# Shaping a minibinder for a bacterial DUF3291 protein

The target is a bacterial DUF3291 domain-containing protein, and the sequence shown may be a single domain of it.

Target sequence: MSYISITGLKPKGIIGFFRFWRFAIPSFEQAKKAKGIQFCEVKRIQGHQCTLTVWESRDAMLDFMRSGVHLKAMKSFRRIATGRTFGYESESIPTWAEAFKLLQEKGKYY

Starting minibinder, 94 residues: MSRREFLRRLAEALEREVRALLELIIAHSGNMTPRDALQLMSQHRENLMETLQAELSPILTPRELRRLKAYLRRIYAEYERRYRRIAEERARAQ

Predicted structure:
Amino acid sequence: MSYISITGLKPKGIIGFFRFWRFAIPSFEQAKKAKGIQFCEVKRIQGHQCTLTVWESRDAMLDFMRSGVHLKAMKSFRRIATGRTFGYESESIPTWAEAFKLLQEKGKYY
Amino acid sequence: MSRREFLRRLAEALEREVRALLELIIAHSGNMTPRDALQLMSQHRENLMETLQAELSPILTPRELRRLKAYLRRIYAEYERRYRRIAEERARAQ
Repeated sequence: MSYISITGLKPKGIIGFFRFWRFAIPSFEQAKKAKGIQFCEVKRIQGHQCTLTVWESRDAMLDFMRSGVHLKAMKSFRRIATGRTFGYESESIPTWAEAFKLLQEKGKYY
Repeated sequence: MSRREFLRRLAEALEREVRALLELIIAHSGNMTPRDALQLMSQHRENLMETLQAELSPILTPRELRRLKAYLRRIYAEYERRYRRIAEERARAQ
């Protein structure tokens, strides 16, 4: 049983785009080496920059989310982007089509 | 400011920002697979093209916007070639 985390952010304009990516690149690197991470991919879907991560447990995901680097990135993203996030437990990794559908139907605004 | 100078300054500003982020990807690429690094470059590129289309289409003619996109795509191609050489050198050093 793994914990699935899906995030989709739409940066606000050109300035928001570059500010978003300045934080997103180090965050992706840190996610790839985070304790308990099993899968980490990014994909652009309908103007949203989406991240799909899979964790050994919800606690592993929460430890990453609470890290100082991720916390600072989260505060910055609220000012420069809009978007949604959704997390759940599953035995399998969703396809990107499934992940984006879940995000749109059940995602909580960020 | 003339339209020609505006377009030149816009392209130069975007080029600087694109180069800075591509350098950042390369700087962080040692902690990710080559597939991941190239995927970040590709995602950054395509997301930028959509953003420029959405934000600049009211301001630029279709020709101007296509030329700007083509210019920036060449910068991405330059960095993708550079990164592939770095990844090959890292593989040989194993």

The target's site has a helical face, where hydrophobic Ile14, Phe17, Phe18, Trp21, Ile25 and Phe28 lie alongside charged Arg22, Glu29 and Lys32. Nearby strands supply Pro11, Val42, Arg44, His48 and Gln49. The binder meets this surface with its first two helices and the loop between them.

None of these binders has been made or tested, so all structures and outcomes are computed. Each variant is compared with the baseline, the best design up to that point, and its mutations are kept only if it becomes the new baseline.

## Along the two binder helices

Q: What does E46Q/E55K, in the binder's second helix, do?

A: Predicted binding is about the same. Binder Glu46 only grazes target Arg44, and Gln46 has no steady partner. Binder Glu55 rests against target Gly13 and Ile14, while Lys55 keeps only Ile14. Neither glutamate forms a salt bridge with the target here, which may be why their charges can change.

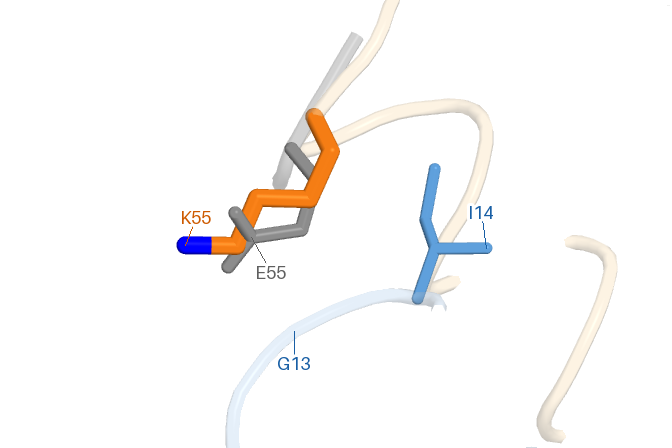
E55K is shown near target Gly13 and Ile14, with the old side chain gray, the new one orange and target residues blue. Dashes in these pictures mark polar contacts in a single prediction; the discussion ignores those that don't recur across predictions.

Q: How does A20L, in the first helix, fare?

A: It is computed to be neutral. Binder Ala20 brushes target Arg22, and the larger leucine finds no lasting contact. Binder Thr51 picks up target Gly13 elsewhere, without evident benefit.

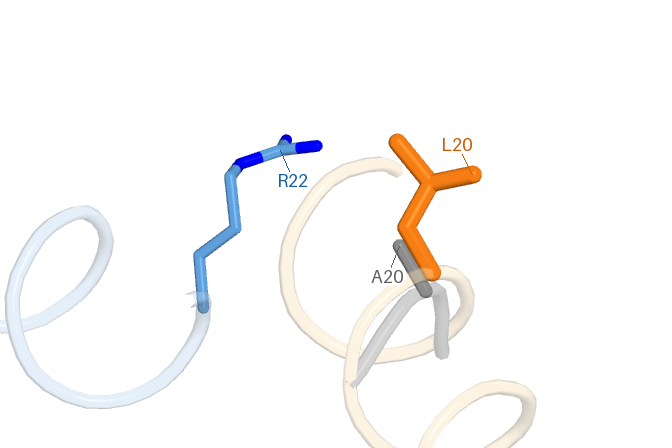
A20L is shown beside target Arg22.

Q: What happens with L48Y, in the second helix?

A: It is predicted to weaken binding greatly. Binder Leu48 lies against target Phe17 and Phe18, and so does the tyrosine, so the contacts alone do not explain the loss. A bulkier side chain ending in a polar hydroxyl may fit poorly against these nonpolar rings.

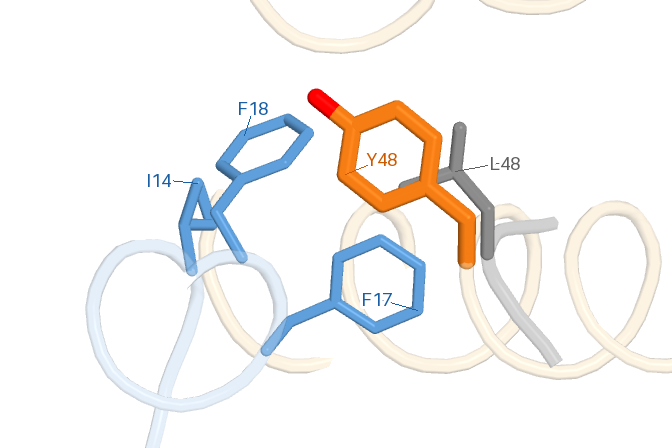
L48Y is shown with target Ile14, Phe17 and Phe18.

Q: What is the effect of R35Y, early in the second helix?

A: Affinity is expected to hold steady. Binder Arg35 forms a salt bridge with target Glu41, whereas tyrosine has no stable partner. The bridge from binder Glu17 to target Arg22 also disappears, suggesting that neither charge pair contributes much.

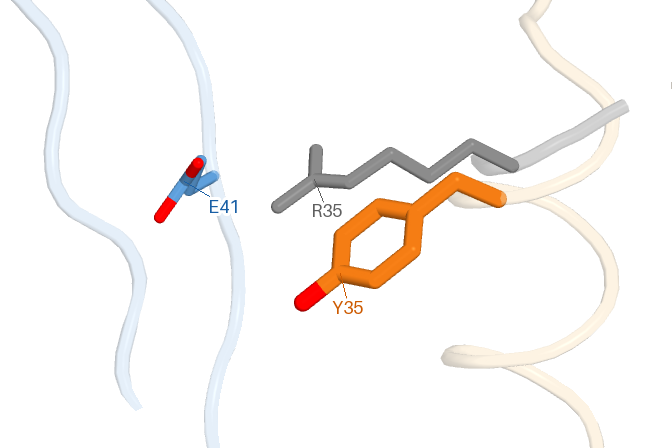
R35Y is shown near target Glu41.

## Facing the target's strands and Phe28

Q: How does E50M, in the second helix, compare?

A: The computed effect is negligible. Methionine still leans on target Arg44 but gives up the salt bridge of binder Glu50. Binder Asn47 gains a hydrogen bond to that arginine, which may compensate.

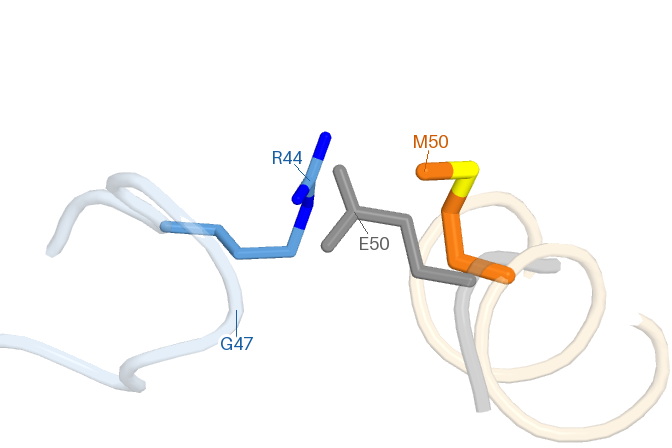
E50M is shown with target Arg44 and Gly47.

Q: What does N47V, midway along the second helix, do?

A: It is expected to reduce affinity. Binder Asn47 touches target Phe17 and Arg44 and hydrogen-bonds to target Gln49. Valine keeps the first two partners but cannot make that bond, and it is probably too short to offer much in exchange. Elsewhere, binder Thr51 gains target Gly13, and binder Glu17 loses its bridge to target Arg22.

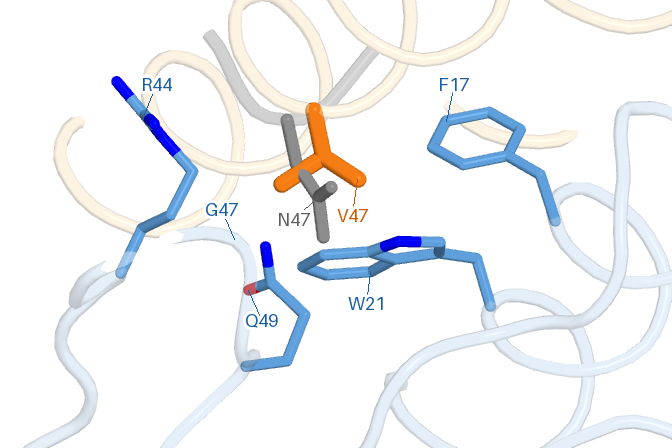
N47V is shown among target Phe17, Trp21, Arg44 and Gln49.

Q: What comes of N47F/L52Y, both in the second helix?

A: The pair is computed to be unfavorable. Binder Phe47 loses the asparagine's hydrogen bond but spreads across target Pro11, Phe17, Arg44, Gly47, His48 and Gln49. Binder Tyr52 stays on target Ile14, as leucine does, and binder Glu55 gains a hydrogen bond to that residue's backbone. Broader contact need not mean a better fit: either ring may crowd the interface, and this variant cannot say which.

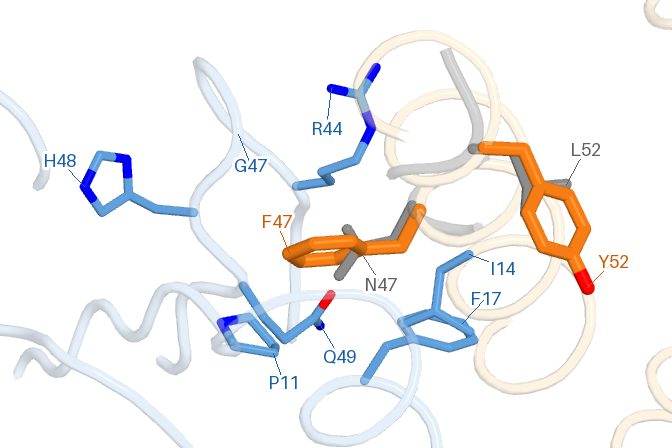
N47F/L52Y is shown with target Pro11, Ile14, Phe17, Arg44, His48 and Gln49.

Q: What about M32V, in the binder's connecting loop?

A: Predicted binding hardly moves. Binder Met32 sits against target Phe28, and valine keeps that contact while also meeting target Glu29 and Lys32. Either hydrophobic side chain seems adequate beside the ring.

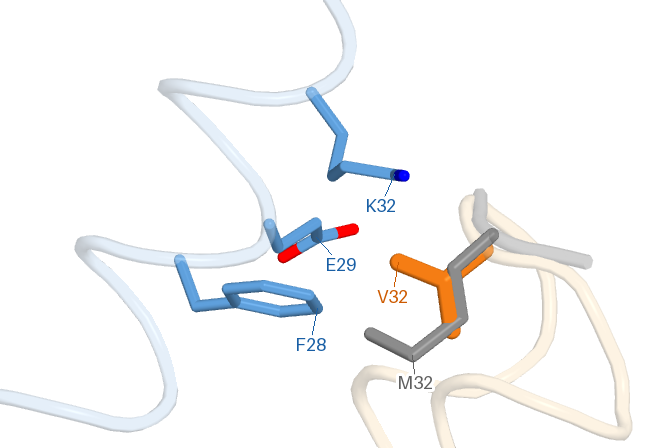
M32V is shown beside target Phe28, Glu29 and Lys32.

Q: How does N47M, in the second helix, fare?

A: It is predicted to strengthen binding and becomes the baseline. Binder Met47 gives up the hydrogen bond to target Gln49, keeps target Phe17 and Arg44, and settles against target Pro11, His48 and Gln49. Binder Thr51 also gains target Gly13. A long, flexible side chain probably fills this space better than asparagine or valine, and it may adapt more easily than a rigid ring.

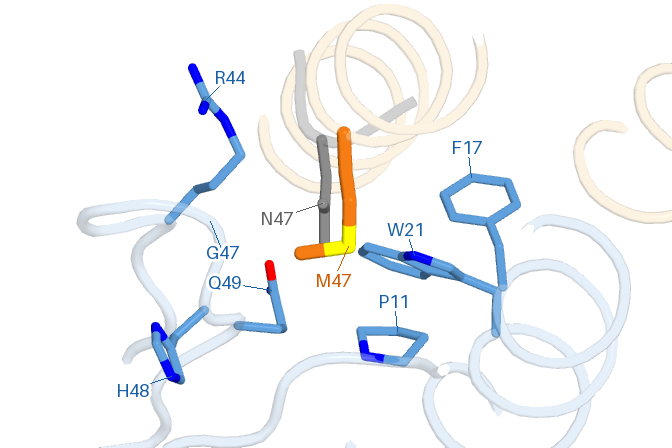
N47M is shown among target Pro11, Phe17, Arg44, His48 and Gln49.

Q: What does Q43N do, a helical turn from binder Met47?

A: It is expected to enhance affinity, and it joins N47M in the baseline. Binder Gln43 contacts target Trp21 and Val42, with hydrogen bonds to the Val42 backbone and target Gln49. Asparagine lets go of Val42, keeps Trp21 and the Gln49 bond, and nestles against target Arg44 and Gln49. Binder Gln39 now covers Val42. The shorter amide may allow a closer fit against the strands while preserving a polar link.

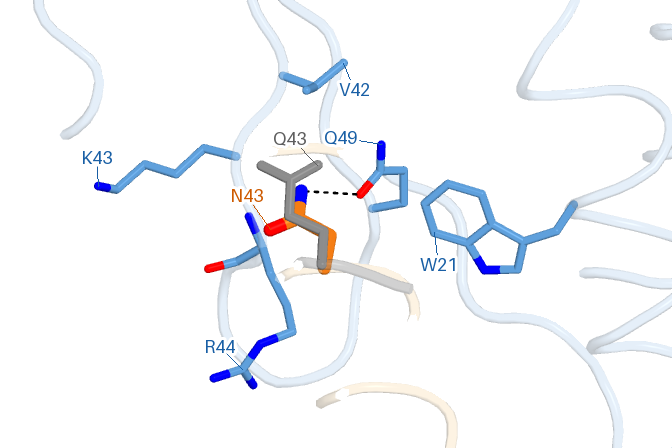
Q43N is shown with target Trp21, Val42, Arg44 and Gln49.

## Around the target's aromatic cluster

Q: What is the effect of E46D/L48F, in the second helix?

A: Together they are computed to be neutral. Binder Asp46 adds a salt bridge to the glutamate's contact with target Arg44, and binder Phe48 meets target Phe17 and Phe18 as leucine does. However, binder Met47 loses target Phe17, and binder Leu52 loses target Ile14, so gains and losses may cancel. Comparison with L48Y points to the tyrosine's hydroxyl as a liability, though the baseline differs and E46D could mask a cost of the ring.

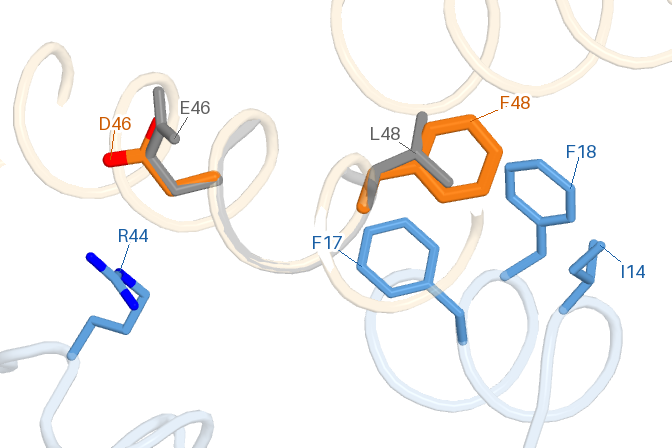
E46D/L48F is shown with target Ile14, Phe17, Phe18 and Arg44.

Q: How does N43Y/H44R, at adjacent second-helix positions, compare?

A: Affinity is expected to be sharply reduced. Binder Tyr43 retains only target Arg44, losing target Trp21 and the hydrogen bond to target Gln49. Binder His44 touches target Phe17 and Trp21, but its arginine replacement keeps only Trp21. Binder Met32 and Asp36 also come away from target Phe28, and binder Gln39 from target Val42. The larger side chains may lever the helix away, though neither can be blamed alone.

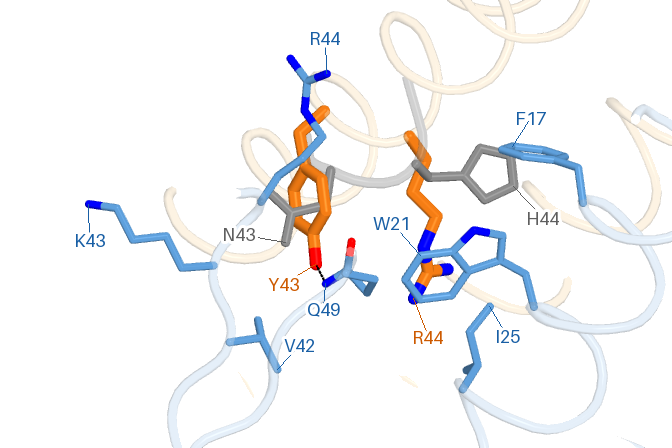
N43Y/H44R is shown with target Phe17, Trp21, Val42, Arg44 and Gln49.

Q: What happens with E17G, in the first helix?

A: No real change in binding is predicted. Binder Glu17 rests on target Phe18, which glycine scarcely reaches, while binder Leu21 gains target Ile25. Binder Leu14, Val18 and Leu48 still cover Phe18, perhaps making the glutamate dispensable.

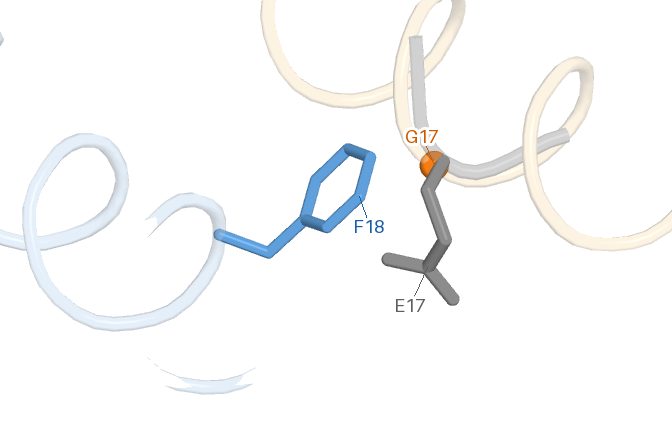
E17G is shown beside target Phe18.

Q: What does L21N/N31G do, in the first helix and the loop?

A: The pair is computed to be favorable, and both mutations enter the baseline. Binder Leu21 lies against target Phe18, Trp21 and Arg22, whereas asparagine only skims these and target Ile25. Binder Asn31 touches and hydrogen-bonds to target Glu29, whereas glycine just grazes target Glu29, Lys32 and Lys33. These thinner contacts do not explain the gain. Glycine might relax the loop, or removing leucine might ease crowding, but neither mutation is tried alone.

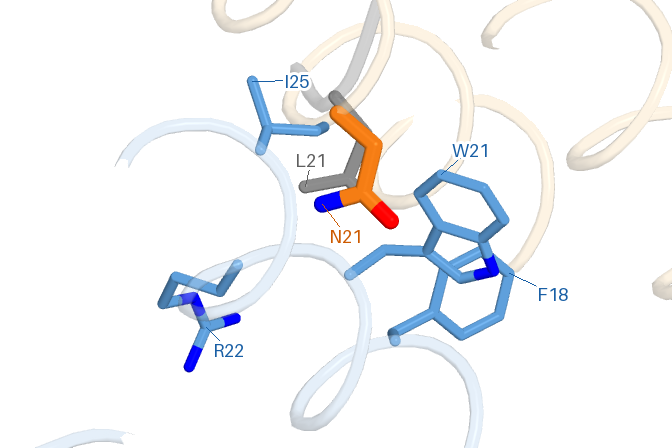
L21N is shown among target Phe18, Trp21, Arg22 and Ile25.

Q: What about N21D, at that same first-helix position?

A: Expected affinity stays level, so binder Asn21 remains. Aspartate replaces the asparagine's faint contacts with a salt bridge to target Arg22 and firmer contact with target Ile25, while binder Leu24 loses target Pro26. That loss, or the cost of stripping water from a charge, may offset the bridge.

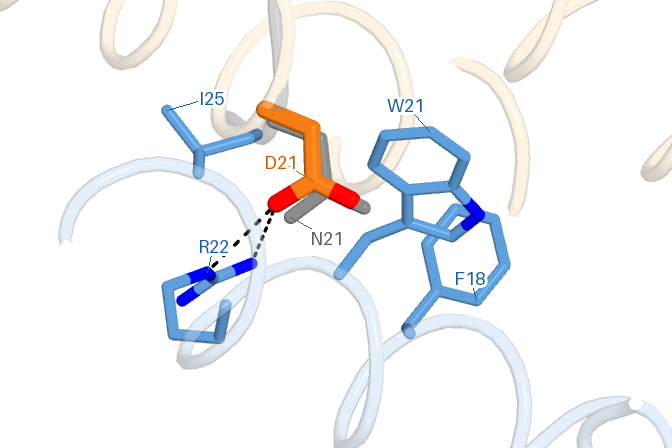
N21D is shown with target Phe18, Trp21, Arg22 and Ile25.

## The flanks of the interface

Q: How does Q39F/E50Y, in the second helix, fare?

A: It is computed to be strongly unfavorable. Binder Gln39 contacts target Val42, but phenylalanine finds no steady partner. Binder Tyr50 trades the glutamate's salt bridge with target Arg44 for contact with target Gly47. Binder Asn43 also loses its close fit against target Arg44 and Gln49, and binder Thr51 leaves target Gly13. Since E50M removes the same bridge harmlessly on an earlier baseline, disruption by one or both rings seems the likelier cause.

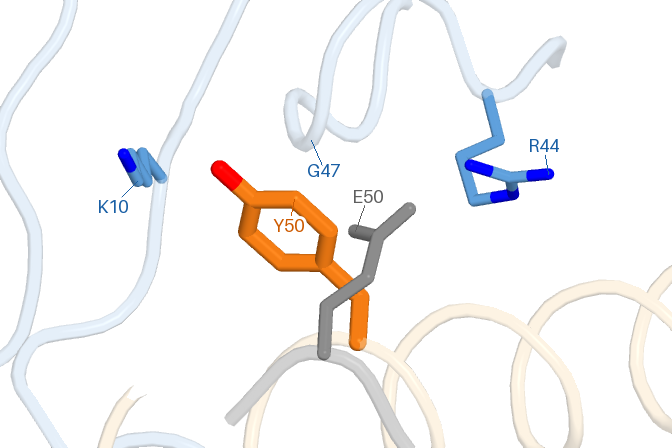
E50Y is shown near target Lys10, Arg44 and Gly47.

Q: What is the effect of T51I, in the second helix?

A: Binding is predicted to be much the same. Like binder Thr51, isoleucine touches target Gly13 and Ile14, and it also reaches target Phe17. Binder Met47 gains target Trp21. The nonpolar side chain suits this patch chemically, and the contacts do not reveal why it brings no benefit.

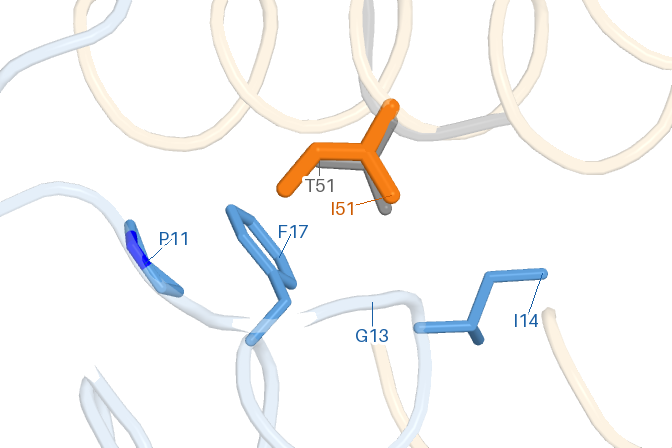
T51I is shown with target Pro11, Gly13, Ile14 and Phe17.

Q: What comes of L14M/H28Y, both in the first helix?

A: The computed result is neutral. Binder Met14 keeps the leucine's contact with target Phe18 and adds target Ile14. Binder Tyr28 covers target Ile25, Pro26 and Glu29 as histidine does, but lacks its hydrogen bond to Glu29. The changes may offset each other, or both may matter little.

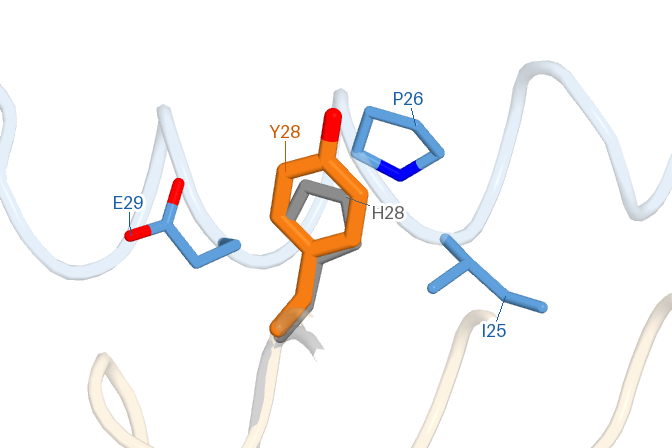
H28Y is shown beside target Ile25, Pro26 and Glu29.

Q: What does E17G do when the baseline carries L21N/N31G?

A: Predicted affinity is again essentially unchanged. Glycine gives up most of binder Glu17's contact with target Phe18, and binder Leu24 loses target Pro26. The same outcome on two baselines suggests that this glutamate contributes little.

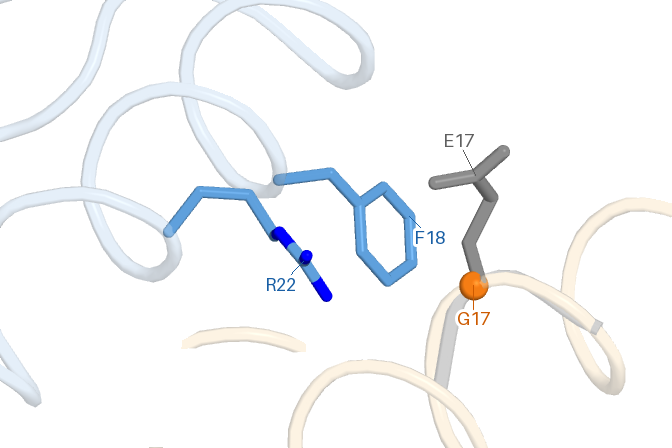
E17G is shown with target Phe18 and Arg22.

## The whole interface

The best design overall carries L21N/N31G/Q43N/N47M. Together these mutations are predicted to strengthen binding greatly over the start, and the interface is modelled with confidence.

Final sequence: MSRREFLRRLAEALEREVRANLELIIAHSGGMTPRDALQLMSNHREMLMETLQAELSPILTPRELRRLKAYLRRIYAEYERRYRRIAEERARAQ

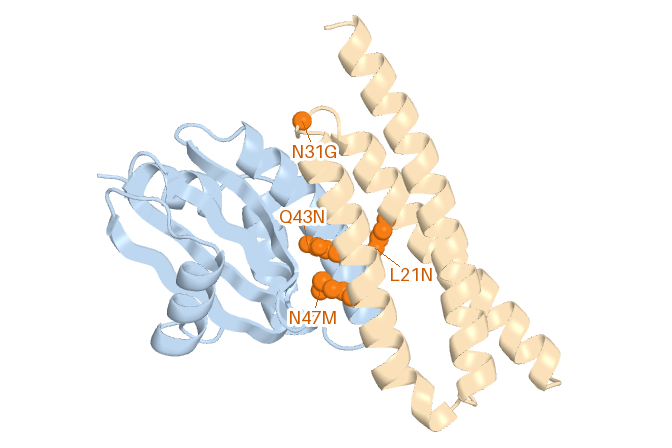
The final complex shows the target in pale blue, the binder in pale orange and the side chains that differ from the start as orange spheres.

The predictions favor a binder that keeps the target's hydrophobic face covered. Binder Leu14, Val18 and Leu48 surround target Phe18, while binder Thr51, Leu52 and Leu56 meet target Ile14. Binder Met32, Leu40 and His44 between them cover target Phe28, Trp21 and Phe17, and binder Leu24, Ile25 and His28 gather around target Ile25. Several of these positions are never varied, so their importance is inferred from contacts.

The clearest computed preferences lie where that face meets the strands. Binder position 47 favors long, flexible, nonpolar methionine, and position 43 favors a short amide that hydrogen-bonds to target Gln49. Binder Asn21 and Gly31 are favored as a pair, for reasons the contacts leave open. Extra contacts and salt bridges are not reliable signs of a gain.

The predictions favor avoiding valine at binder position 47, tyrosine at 48, and the bulky combinations N47F/L52Y, N43Y/H44R and Q39F/E50Y. Along the second helix, fit appears to matter more than size.